Redesigning a nanobody against an ImmA/IrrE family metallo-endopeptidase

The target is an ImmA/IrrE family metallo-endopeptidase from an Acidobacteriota bacterium, and the sequence shown may be one domain of it. Proteins of this family are typically metal-dependent bacterial proteases. The binder is a nanobody of 123 residues, and residues are numbered sequentially along each chain. The structures and binding effects described here are computed, not measured: however plausible, they remain predictions.

Target sequence: MKHFSLSRIREVFPEFNKRPITENDFWRACKRFRIIVKQLPLSVDGYCERRRGRYYILINSRLTGYKWLHTALHEFCHFLFDAPDQNENYVFYRRPYDRDSIRDGMKRTVEARERFADAFALIAMLPMPELERLAHEDLTENHELLRLCQERIKVRADYGL

Starting nanobody sequence: QVQLQESGGGLVQAGGSLRLTCALSERTRDALSVGWFRQPPGKEREFVASLFGRAGIPHYTDSVKGRFTISRDNAENTLYLQMNSLKTEDTAVYYCAAFAIPRSGGDELPTYWGQGTQVTVSS

The two are predicted to dock like this:
């Protein structure tokens, strides 16, 4: 969890942590891996599931901009790193886990996977060259982007990326 | 080569104040971000505060907002953490960190860390 397999990631996104991974890159990757993406009104930001041998990513249709892309890449991370642990009809949610169905040990595993997927999405959206560029801008009035940069610094502290 | 040096830690009564100082290096003058982390006894290192970018925009973890102030003296290349209204839960080793720009285009450059300074808050 503290270590990213850059070689595995770069088989899909060759420019990972070198340039921003875009919405077009996400769609291209989903087409390559035959992931079915659905955009519809949801009570959560997004989730993924595997049904009858097909992988689905569902994204709340009300999301736009950075939130949309972060959600899309977060769910794609689960495909890349968590899919071998899934069985048929398995569903991931980005919301807090249901405490009635999860033991403390399982909660930590779920939390670790979610932190990893969030870190993956942040590195993909804000690679080090982009973070360097934004460090020279005054983001005081761009609260959303500033918050993403601040979280991205914590990811660098945790993973060295 | 790159050496960050913290000072100012010590033993203090709850409600008291301390000011931590970090001598930044010349290599970290243009860092993307500089900040403070801490490691409480038996716990993982956690974020405390940072300054982002050329504008030096501060960010704090929720538990220290209003009590701690991060600042930087660019002329002296020194980072500060003013800690007021200290609580026993603030007891930790405090680390200065600098997030340098990769010069060779590498994507796994380490964060530069100080050696740490102990802060102990007694009741």
């Amino acid at each position: 969890m503290k270590h990213f397999s850059l070689s595995r990631i770069r088989e899909v996104f060759p420019e990972f942590n070198k340039r921003p991974i875009t919405e077009n890159d996400f769609w291209r990757a989903c087409k390559r891996f035959r992931i079915i993406v659905k955009q519809l009104p949801l009570s959560v930001d997004g989730y993924c599931e595997r049904r009858r041998g097909r992988y689905y990513i569902l994204i709340n249709s009300r999301l736009t901009g950075y939130k949309w892309l972060h959600t899309a890449l977060h769910e794609f991370c689960h495909f890349l790193f968590d899919a071998p642990d899934q069985n048929e009809n398995y569903v991931f949610y980005r919301r807090p886990y249901d405490r009635d169905s999860i033991r403390d040990g399982m909660k930590r595993t779920v939390e670790a996977r979610e932190r990893f997927a969030d870190a993956f999405a942040l590195i993909a959206m804000l690679p080090m060259p982009e973070l360097e560029r934004l460090a020279h801008e005054d983001l005081t009035e761009n609260h959303e982007l500033l918050r993403l940069c601040q979280e991205r610094i914590k990811v660098r502290a945790d993973y060295g990326l | 080569q790159v050496q960050l040096q913290e000072s100012g830690g010590g033993l203090v009564q709850a409600g008291g104040s301390l000011r931590l100082t970090c001598a930044l290096s010349e290599r970290t003058r243009d860092a993307l971000s500089v900040g403070w982390f801490r490691q409480p006894p038996g716990k993982e290192r956690e974020f405390v505060a940072s300054l982002f970018g050329r504008a030096g925009i501060p960010h704090y973890t929720d538990s220290v907002k209003g009590r701690f102030t991060i600042s930087r003296d660019n002329a002296e290349n020194t980072l500060y953490l003013q800690m007021n209204s200290l609580k026993t839960e603030d007891t930790a080793v405090y680390y200065c960190a600098a997030f340098a720009i990769p010069r060779s285009g590498g994507d796994e450059l380490p964060t530069y860390w100080g050696q740490g300074t102990q802060v102990t808050v007694s009741s």

The site lies on two helical stretches of the target, Met128 to His136 and Leu146 to Ala157, with a loop from Glu137 to Thr140. It mixes greasy residues (Met128, Leu131, Leu134, Leu146, Ile153) with polar or charged ones (Glu132, Gln150, Arg156). The nanobody meets it with its three binding loops, CDR1, CDR2 and CDR3, and a few framework residues. The starting nanobody is the first template. Each design below alters the current template, which changes only when a design is predicted to bind better.

The first design changes serine 33 to isoleucine in CDR1 and alanine 55 to asparagine in CDR2. The predicted effect is strongly negative, and the template stays. In the template, Ser33 rests against the target's Ile153, while Ala55 only grazes Asp138. With both substitutions, the model finds no placement it trusts. Isoleucine may simply be too bulky for the space serine fills, though the asparagine could equally be involved.

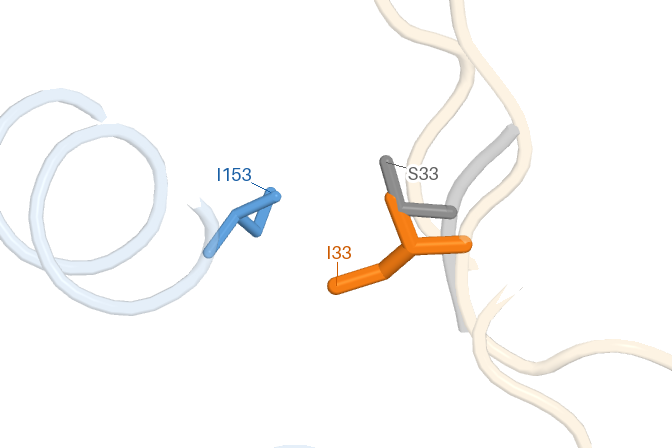
Close-up of serine 33 to isoleucine beside the target's Ile153, with the old side chain gray, the new one orange and the target blue. Throughout, dashed lines are the polar contacts of just the one model drawn; the text goes by what most predictions agree on, which may be fewer bonds.

The next design makes three substitutions in CDR3: phenylalanine 99 to tyrosine, proline 102 to leucine and glutamate 108 to aspartate. Together they are predicted to weaken binding greatly, so the template is kept. Phe99 lies against the target's Ile153, Arg156 and Ala157; Pro102 has no lasting contact, and Glu108 makes only a marginal one with Gly160. The altered complex has no reliable predicted arrangement, and the contacts do not show which substitution is responsible.

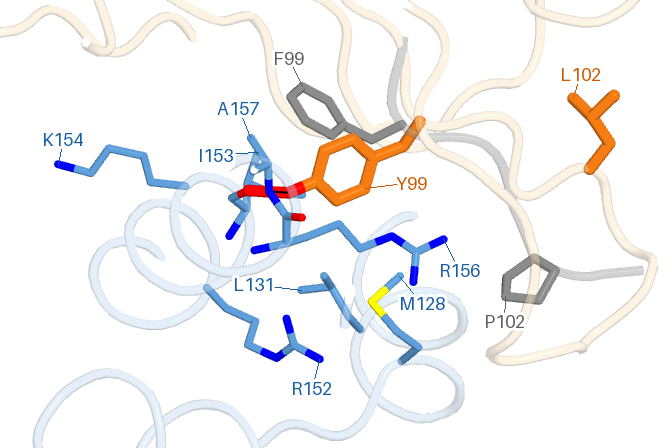
Close-up of phenylalanine 99 to tyrosine and proline 102 to leucine, with target residues including Met128, Ile153, Arg156 and Ala157.

Phenylalanine 52 to leucine, in CDR2, is now paired with alanine 100 to serine, in CDR3. Binding is again predicted to weaken greatly, and the template does not change. Phe52 is a central contact, touching the target's Leu131, Leu134, Ala135, Cys149 and Ile153, while the backbone of Ala100 hydrogen-bonds to Arg156. Neither contact can be confirmed in the variant, whose pose is uncertain. Leucine is smaller and lacks an aromatic ring, which may leave this greasy patch poorly covered, but the serine is not ruled out.

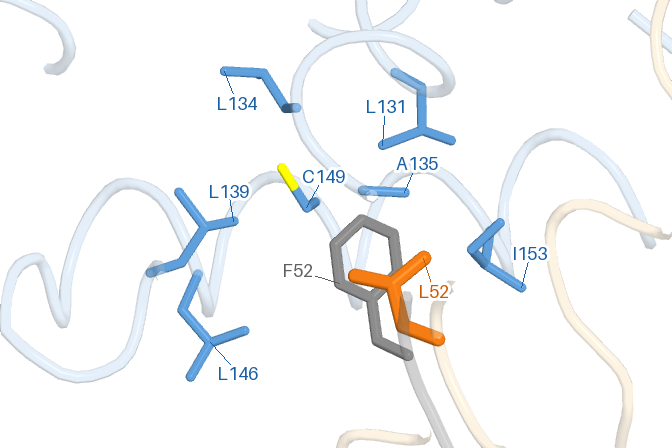
Close-up of phenylalanine 52 to leucine among the target's Leu131, Leu134, Ala135, Leu139, Leu146, Cys149 and Ile153.

Another triple design combines histidine 59 to serine in CDR2 with isoleucine 101 to histidine and leucine 109 to glutamine in CDR3. It is predicted to strengthen binding and becomes the new template. Ser59 keeps both the hydrogen bond and the packing that His59 had with the target's Gln150, which suggests that a small polar side chain is enough there. His101 still packs on Glu132 and adds a hydrogen bond to it. Gln109 packs on Arg156 and pairs backbone to backbone with Gly160, where Leu109 made only slight contact. Nearby, the backbone of Pro58 gains a hydrogen bond to Gln150, and Pro102 now touches Glu132. The gain belongs to the set, not to any one member.

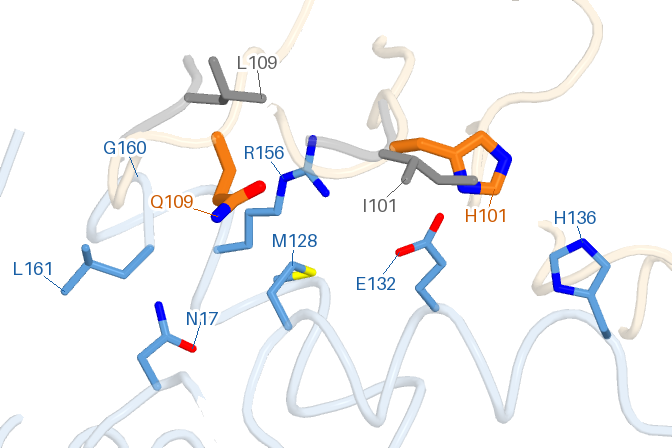
Close-up of leucine 109 to glutamine and isoleucine 101 to histidine, with target residues including Glu132, Arg156 and Gly160.

Two CDR3 substitutions follow on this template: aspartate 107 to proline and glutamine 109 to leucine. The predicted effect is strongly negative, and neither is carried forward. Asp107 packs on the target's Leu6 and forms a salt bridge with Arg10; Pro107 makes no lasting contact. Leu109 packs on Met128 and its backbone bonds to Arg156, but the backbone bonds from Ala100 and Pro110 to Arg156 disappear. Proline has no charge to offer Arg10, a likely part of the loss, though the two changes are not separated.

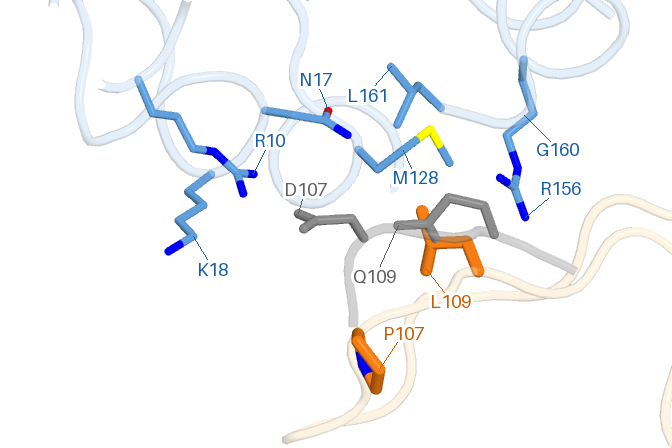
Close-up of glutamine 109 to leucine and aspartate 107 to proline, with target residues including Arg10, Met128, Arg156 and Gly160.

Leucine 32 to valine, in CDR1, is joined by glutamine 109 to phenylalanine, in CDR3. This pair is predicted to strengthen binding, and it defines the new template. Val32 touches the target's Leu131 as well as Glu132, which Leu32 already met. Phe109 packs on Met128, Pro129 and Glu132, and its backbone bonds to Arg156; Gln109's contact with Gly160 is given up. Thr111 gains a hydrogen bond to Arg156, while Ala100 loses one and Pro102 loses its packing on Met128 and Glu132. A large aromatic ring probably covers the greasy surface better than glutamine does, but valine's share is unknown.

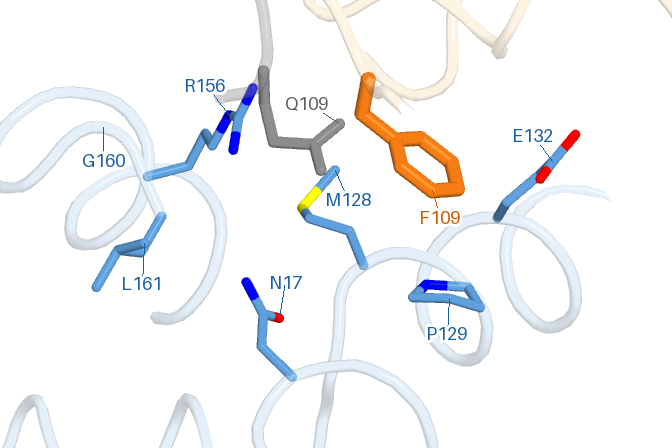
Close-up of glutamine 109 to phenylalanine, with target residues including Met128, Pro129, Glu132, Arg156 and Gly160.

In CDR2, glycine 53 to arginine is combined with serine 59 to glycine. Predicted binding drops sharply, and the template stays in place. Gly53 only brushes the target's Ala135, and Arg53 finds no lasting contact at all. Gly59 has no side chain to pack on Gln150 as Ser59 does, which may account for some of the loss. Around them, Arg54 loses its backbone pairing with Ala135 and Pro58 its backbone bond to Gln150. A new Phe52 contact with Leu146 and a backbone bond from Ile57 to Gln150 do not make up for this in the prediction.

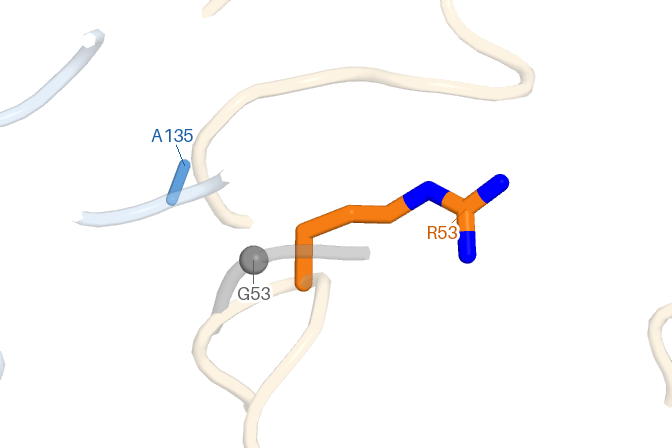
Close-up of glycine 53 to arginine beside the target's Ala135.

CDR2 changes again, with phenylalanine 52 to isoleucine and proline 58 to tryptophan. This design is predicted to weaken binding greatly and is set aside. In the template, Phe52 covers the target's Leu131, Leu134, Ala135 and Cys149, and the backbone of Pro58 bonds to Gln150. The variant has no dependable modelled pose. Isoleucine is greasy but has no aromatic ring, so it may fill the patch less well; the much larger tryptophan could also be at fault.

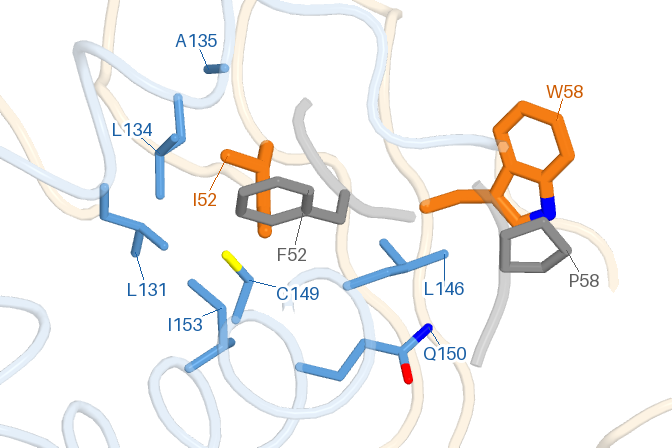
Close-up of phenylalanine 52 to isoleucine and proline 58 to tryptophan, with target residues including Leu131, Leu134, Ala135, Cys149 and Gln150.

Two CDR3 aromatics are replaced next: phenylalanine 99 to tryptophan and phenylalanine 109 to leucine. The predicted effect is strongly negative, leaving the template as it was. Phe99 sits on the target's Ile153, Arg156 and Ala157, and Phe109 on Met128, Pro129 and Glu132. How the variant would sit is unclear. One side chain grows and the other shrinks, so either could disturb the fit, and the contacts cannot say which does.

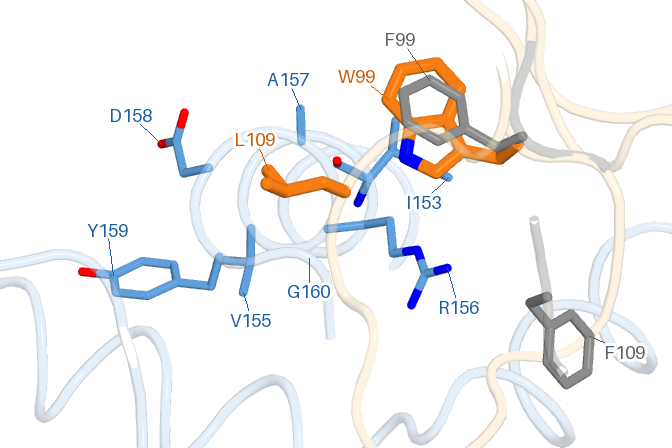
Close-up of phenylalanine 109 to leucine and phenylalanine 99 to tryptophan, laid onto the earlier design's pose, with target residues including Ile153, Arg156 and Ala157.

Phenylalanine 52 to proline, in CDR2, comes with phenylalanine 99 to tryptophan, in CDR3. Binding is predicted to weaken greatly, and the template is retained. Both positions contribute broad greasy contacts, Phe52 with the target's Leu131, Leu134, Ala135 and Cys149, and Phe99 with Ile153, Arg156 and Ala157. No trustworthy complex emerges. Proline is small and not aromatic, a plausible handicap at position 52, but tryptophan's part remains open.

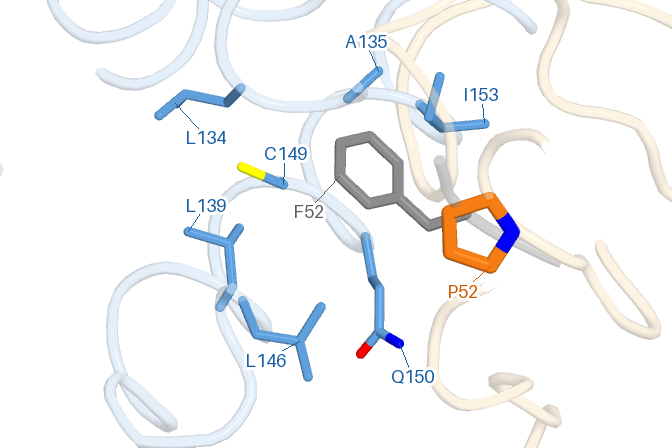
Close-up of phenylalanine 52 to proline, laid onto the earlier design's pose, with target residues including Leu134, Ala135, Leu146, Cys149 and Ile153.

Valine 32 to arginine, in CDR1, is tried with phenylalanine 52 to isoleucine, in CDR2. Once more the predicted effect is strongly negative, and the template holds. Val32 touches the target's Leu131 and Glu132. Arginine's charge could suit the acidic Glu132 but not the greasy Leu131, and isoleucine again removes the ring at position 52. With no credible pose, the two effects cannot be told apart.

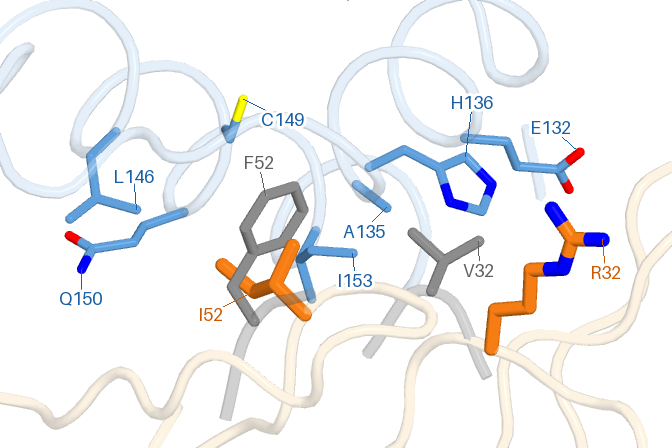
Close-up of phenylalanine 52 to isoleucine and valine 32 to arginine, with target residues including Glu132, Ala135, Leu146, Cys149 and Ile153.

The following design changes isoleucine 57 to tyrosine in CDR2 and histidine 101 to isoleucine in CDR3, restoring the starting residue at 101. It is predicted to strengthen binding and becomes the template. Ile57 packs only on the target's Leu146. Tyr57 packs on Leu139 too, and its side chain hydrogen-bonds to Asp138, to Thr140 and to the backbone of Leu139 and Thr140. Ile101 keeps the packing on Glu132 but loses histidine's hydrogen bond. Phe52 gains contact with Leu139, while Glu44 loses a salt bridge with Lys2. Tyrosine's larger ring likely helps by covering more of the loop, although the pair was not split.

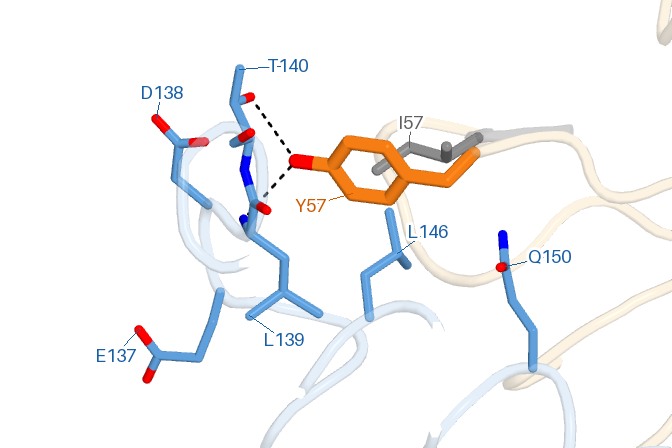
Close-up of isoleucine 57 to tyrosine, with the target's Glu137, Asp138, Leu139, Thr140, Leu146 and Gln150.

Phenylalanine 52 to tyrosine, in CDR2, and phenylalanine 99 to tyrosine, in CDR3, are made together. Predicted binding is about unchanged, so the template is not replaced. The side chain of Tyr52 bonds to the backbone of the target's Leu131 and Ala135 and reaches Leu146, but loses Leu134 and Leu139. Tyr99 bonds to the backbone of Ile153 and Ala157, keeping its packing on Ile153 and Arg156 but not on Ala157. Both keep an aromatic ring, which may be why the design holds up.

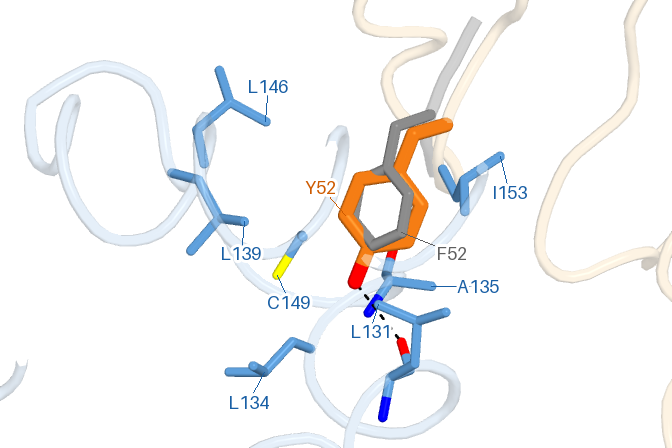
Close-up of phenylalanine 52 to tyrosine among the target's Leu131, Leu134, Ala135, Leu139, Leu146, Cys149 and Ile153.

Tyrosine 57 to phenylalanine, in CDR2, is matched with phenylalanine 109 to tyrosine, in CDR3. The prediction shows essentially no difference, and the template stays. Phe57 loses every side-chain hydrogen bond to the target's loop yet still packs on Leu139, Thr140 and Leu146. Tyr109 keeps all of Phe109's contacts and adds a hydrogen bond to Glu132. The aromatic ring may matter more than the hydroxyl at position 57, unless the new bond at 109 hides a cost.

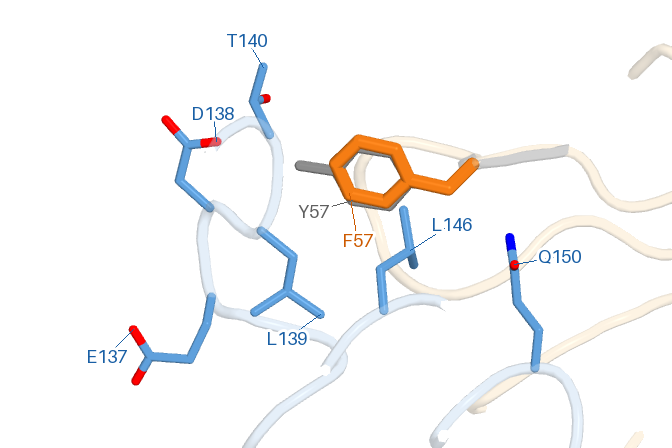
Close-up of tyrosine 57 to phenylalanine, with the target's Glu137, Asp138, Leu139, Thr140, Leu146 and Gln150.

Valine 32 to leucine, in CDR1, and glycine 53 to tyrosine, in CDR2, form the next design. They are predicted to weaken binding greatly and are not adopted. Leu32 keeps valine's contacts with the target's Leu131 and Glu132. Tyr53 packs on Ala135, and Tyr57 gains packing on Thr140 and a backbone bond to Gln150. Phe52, however, loses Leu134, Leu139 and Ile153. The bulk of Tyr53 may push Phe52 from its place, though this is only an inference.

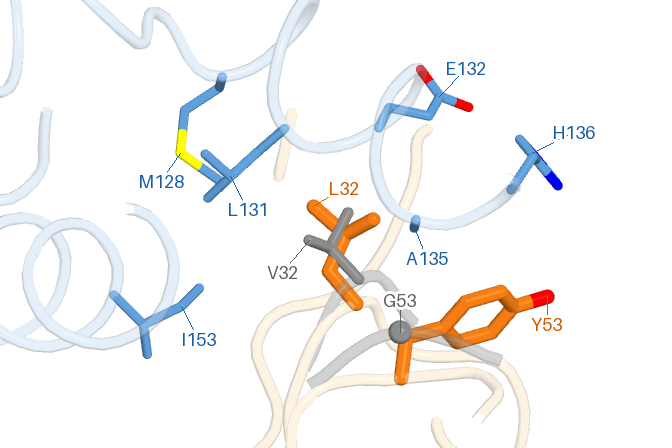
Close-up of valine 32 to leucine and glycine 53 to tyrosine, with the target's Met128, Leu131, Glu132, Ala135, His136 and Ile153.

Valine 32 to isoleucine, in CDR1, is combined with two CDR2 substitutions, phenylalanine 52 to threonine and glycine 53 to glutamine. The predicted effect is strongly negative, and the template is unchanged. Phe52 here spans the target's Leu131, Leu134, Ala135, Leu139, Cys149 and Ile153. Threonine is small and partly polar, a poor match for that greasy surface, but the other two changes may add to the harm. The model offers no firm pose.

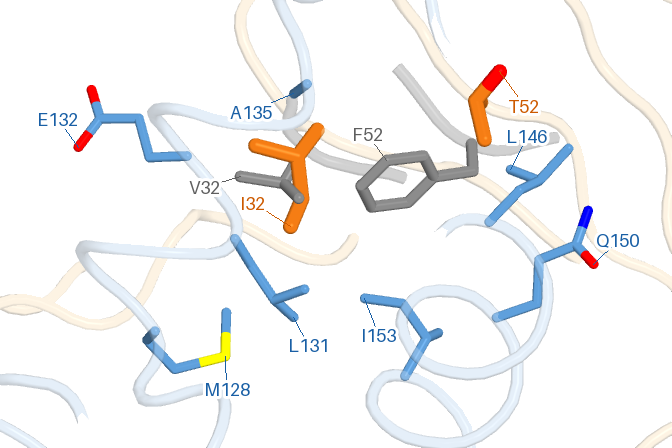
Close-up of phenylalanine 52 to threonine and valine 32 to isoleucine, laid onto the earlier design's pose, with target residues including Leu131, Glu132, Ala135, Leu146 and Ile153.

The best design is therefore the template carrying Val32, Tyr57, Ser59 and Phe109, with isoleucine back at position 101. It is predicted to bind far more strongly than the starting nanobody, and its modelled interface is confident.

Best nanobody sequence: QVQLQESGGGLVQAGGSLRLTCALSERTRDAVSVGWFRQPPGKEREFVASLFGRAGYPSYTDSVKGRFTISRDNAENTLYLQMNSLKTEDTAVYYCAAFAIPRSGGDEFPTYWGQGTQVTVSS

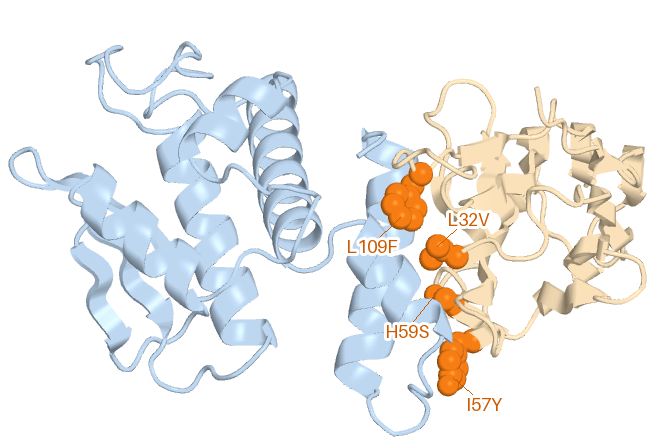
The whole complex of the best design, with the target pale blue, the nanobody pale orange, and side chains that differ from the start shown as orange spheres.

What this target seems to want is a set of aromatic side chains on its greasy helices. The predictions favor phenylalanine or tyrosine at position 52, against Leu131, Ala135, Cys149 and Ile153; leucine, isoleucine, proline and threonine there all appear in much weaker designs, always with other changes. Position 99 favors phenylalanine against Ile153 and Arg156. Tyrosine is tolerated in one combination but not another, and tryptophan appears only in poor ones. Position 109 favors phenylalanine or tyrosine over Met128, Pro129 and Glu132, and position 57 an aromatic ring over Leu139 and Leu146. Small residues matter as well. Serine at 59 suits Gln150, and glycine at 53 looks worth keeping, since arginine, tyrosine and glutamine all accompany large predicted losses. Valine serves at position 32, but the evidence against its alternatives is tangled with other edits. At position 101, both histidine and isoleucine occur in improved designs. More tentatively, the predictions advise against bulk at position 33 and proline at 107. Because nearly every design changes several residues at once, single substitutions would be the clearest next test.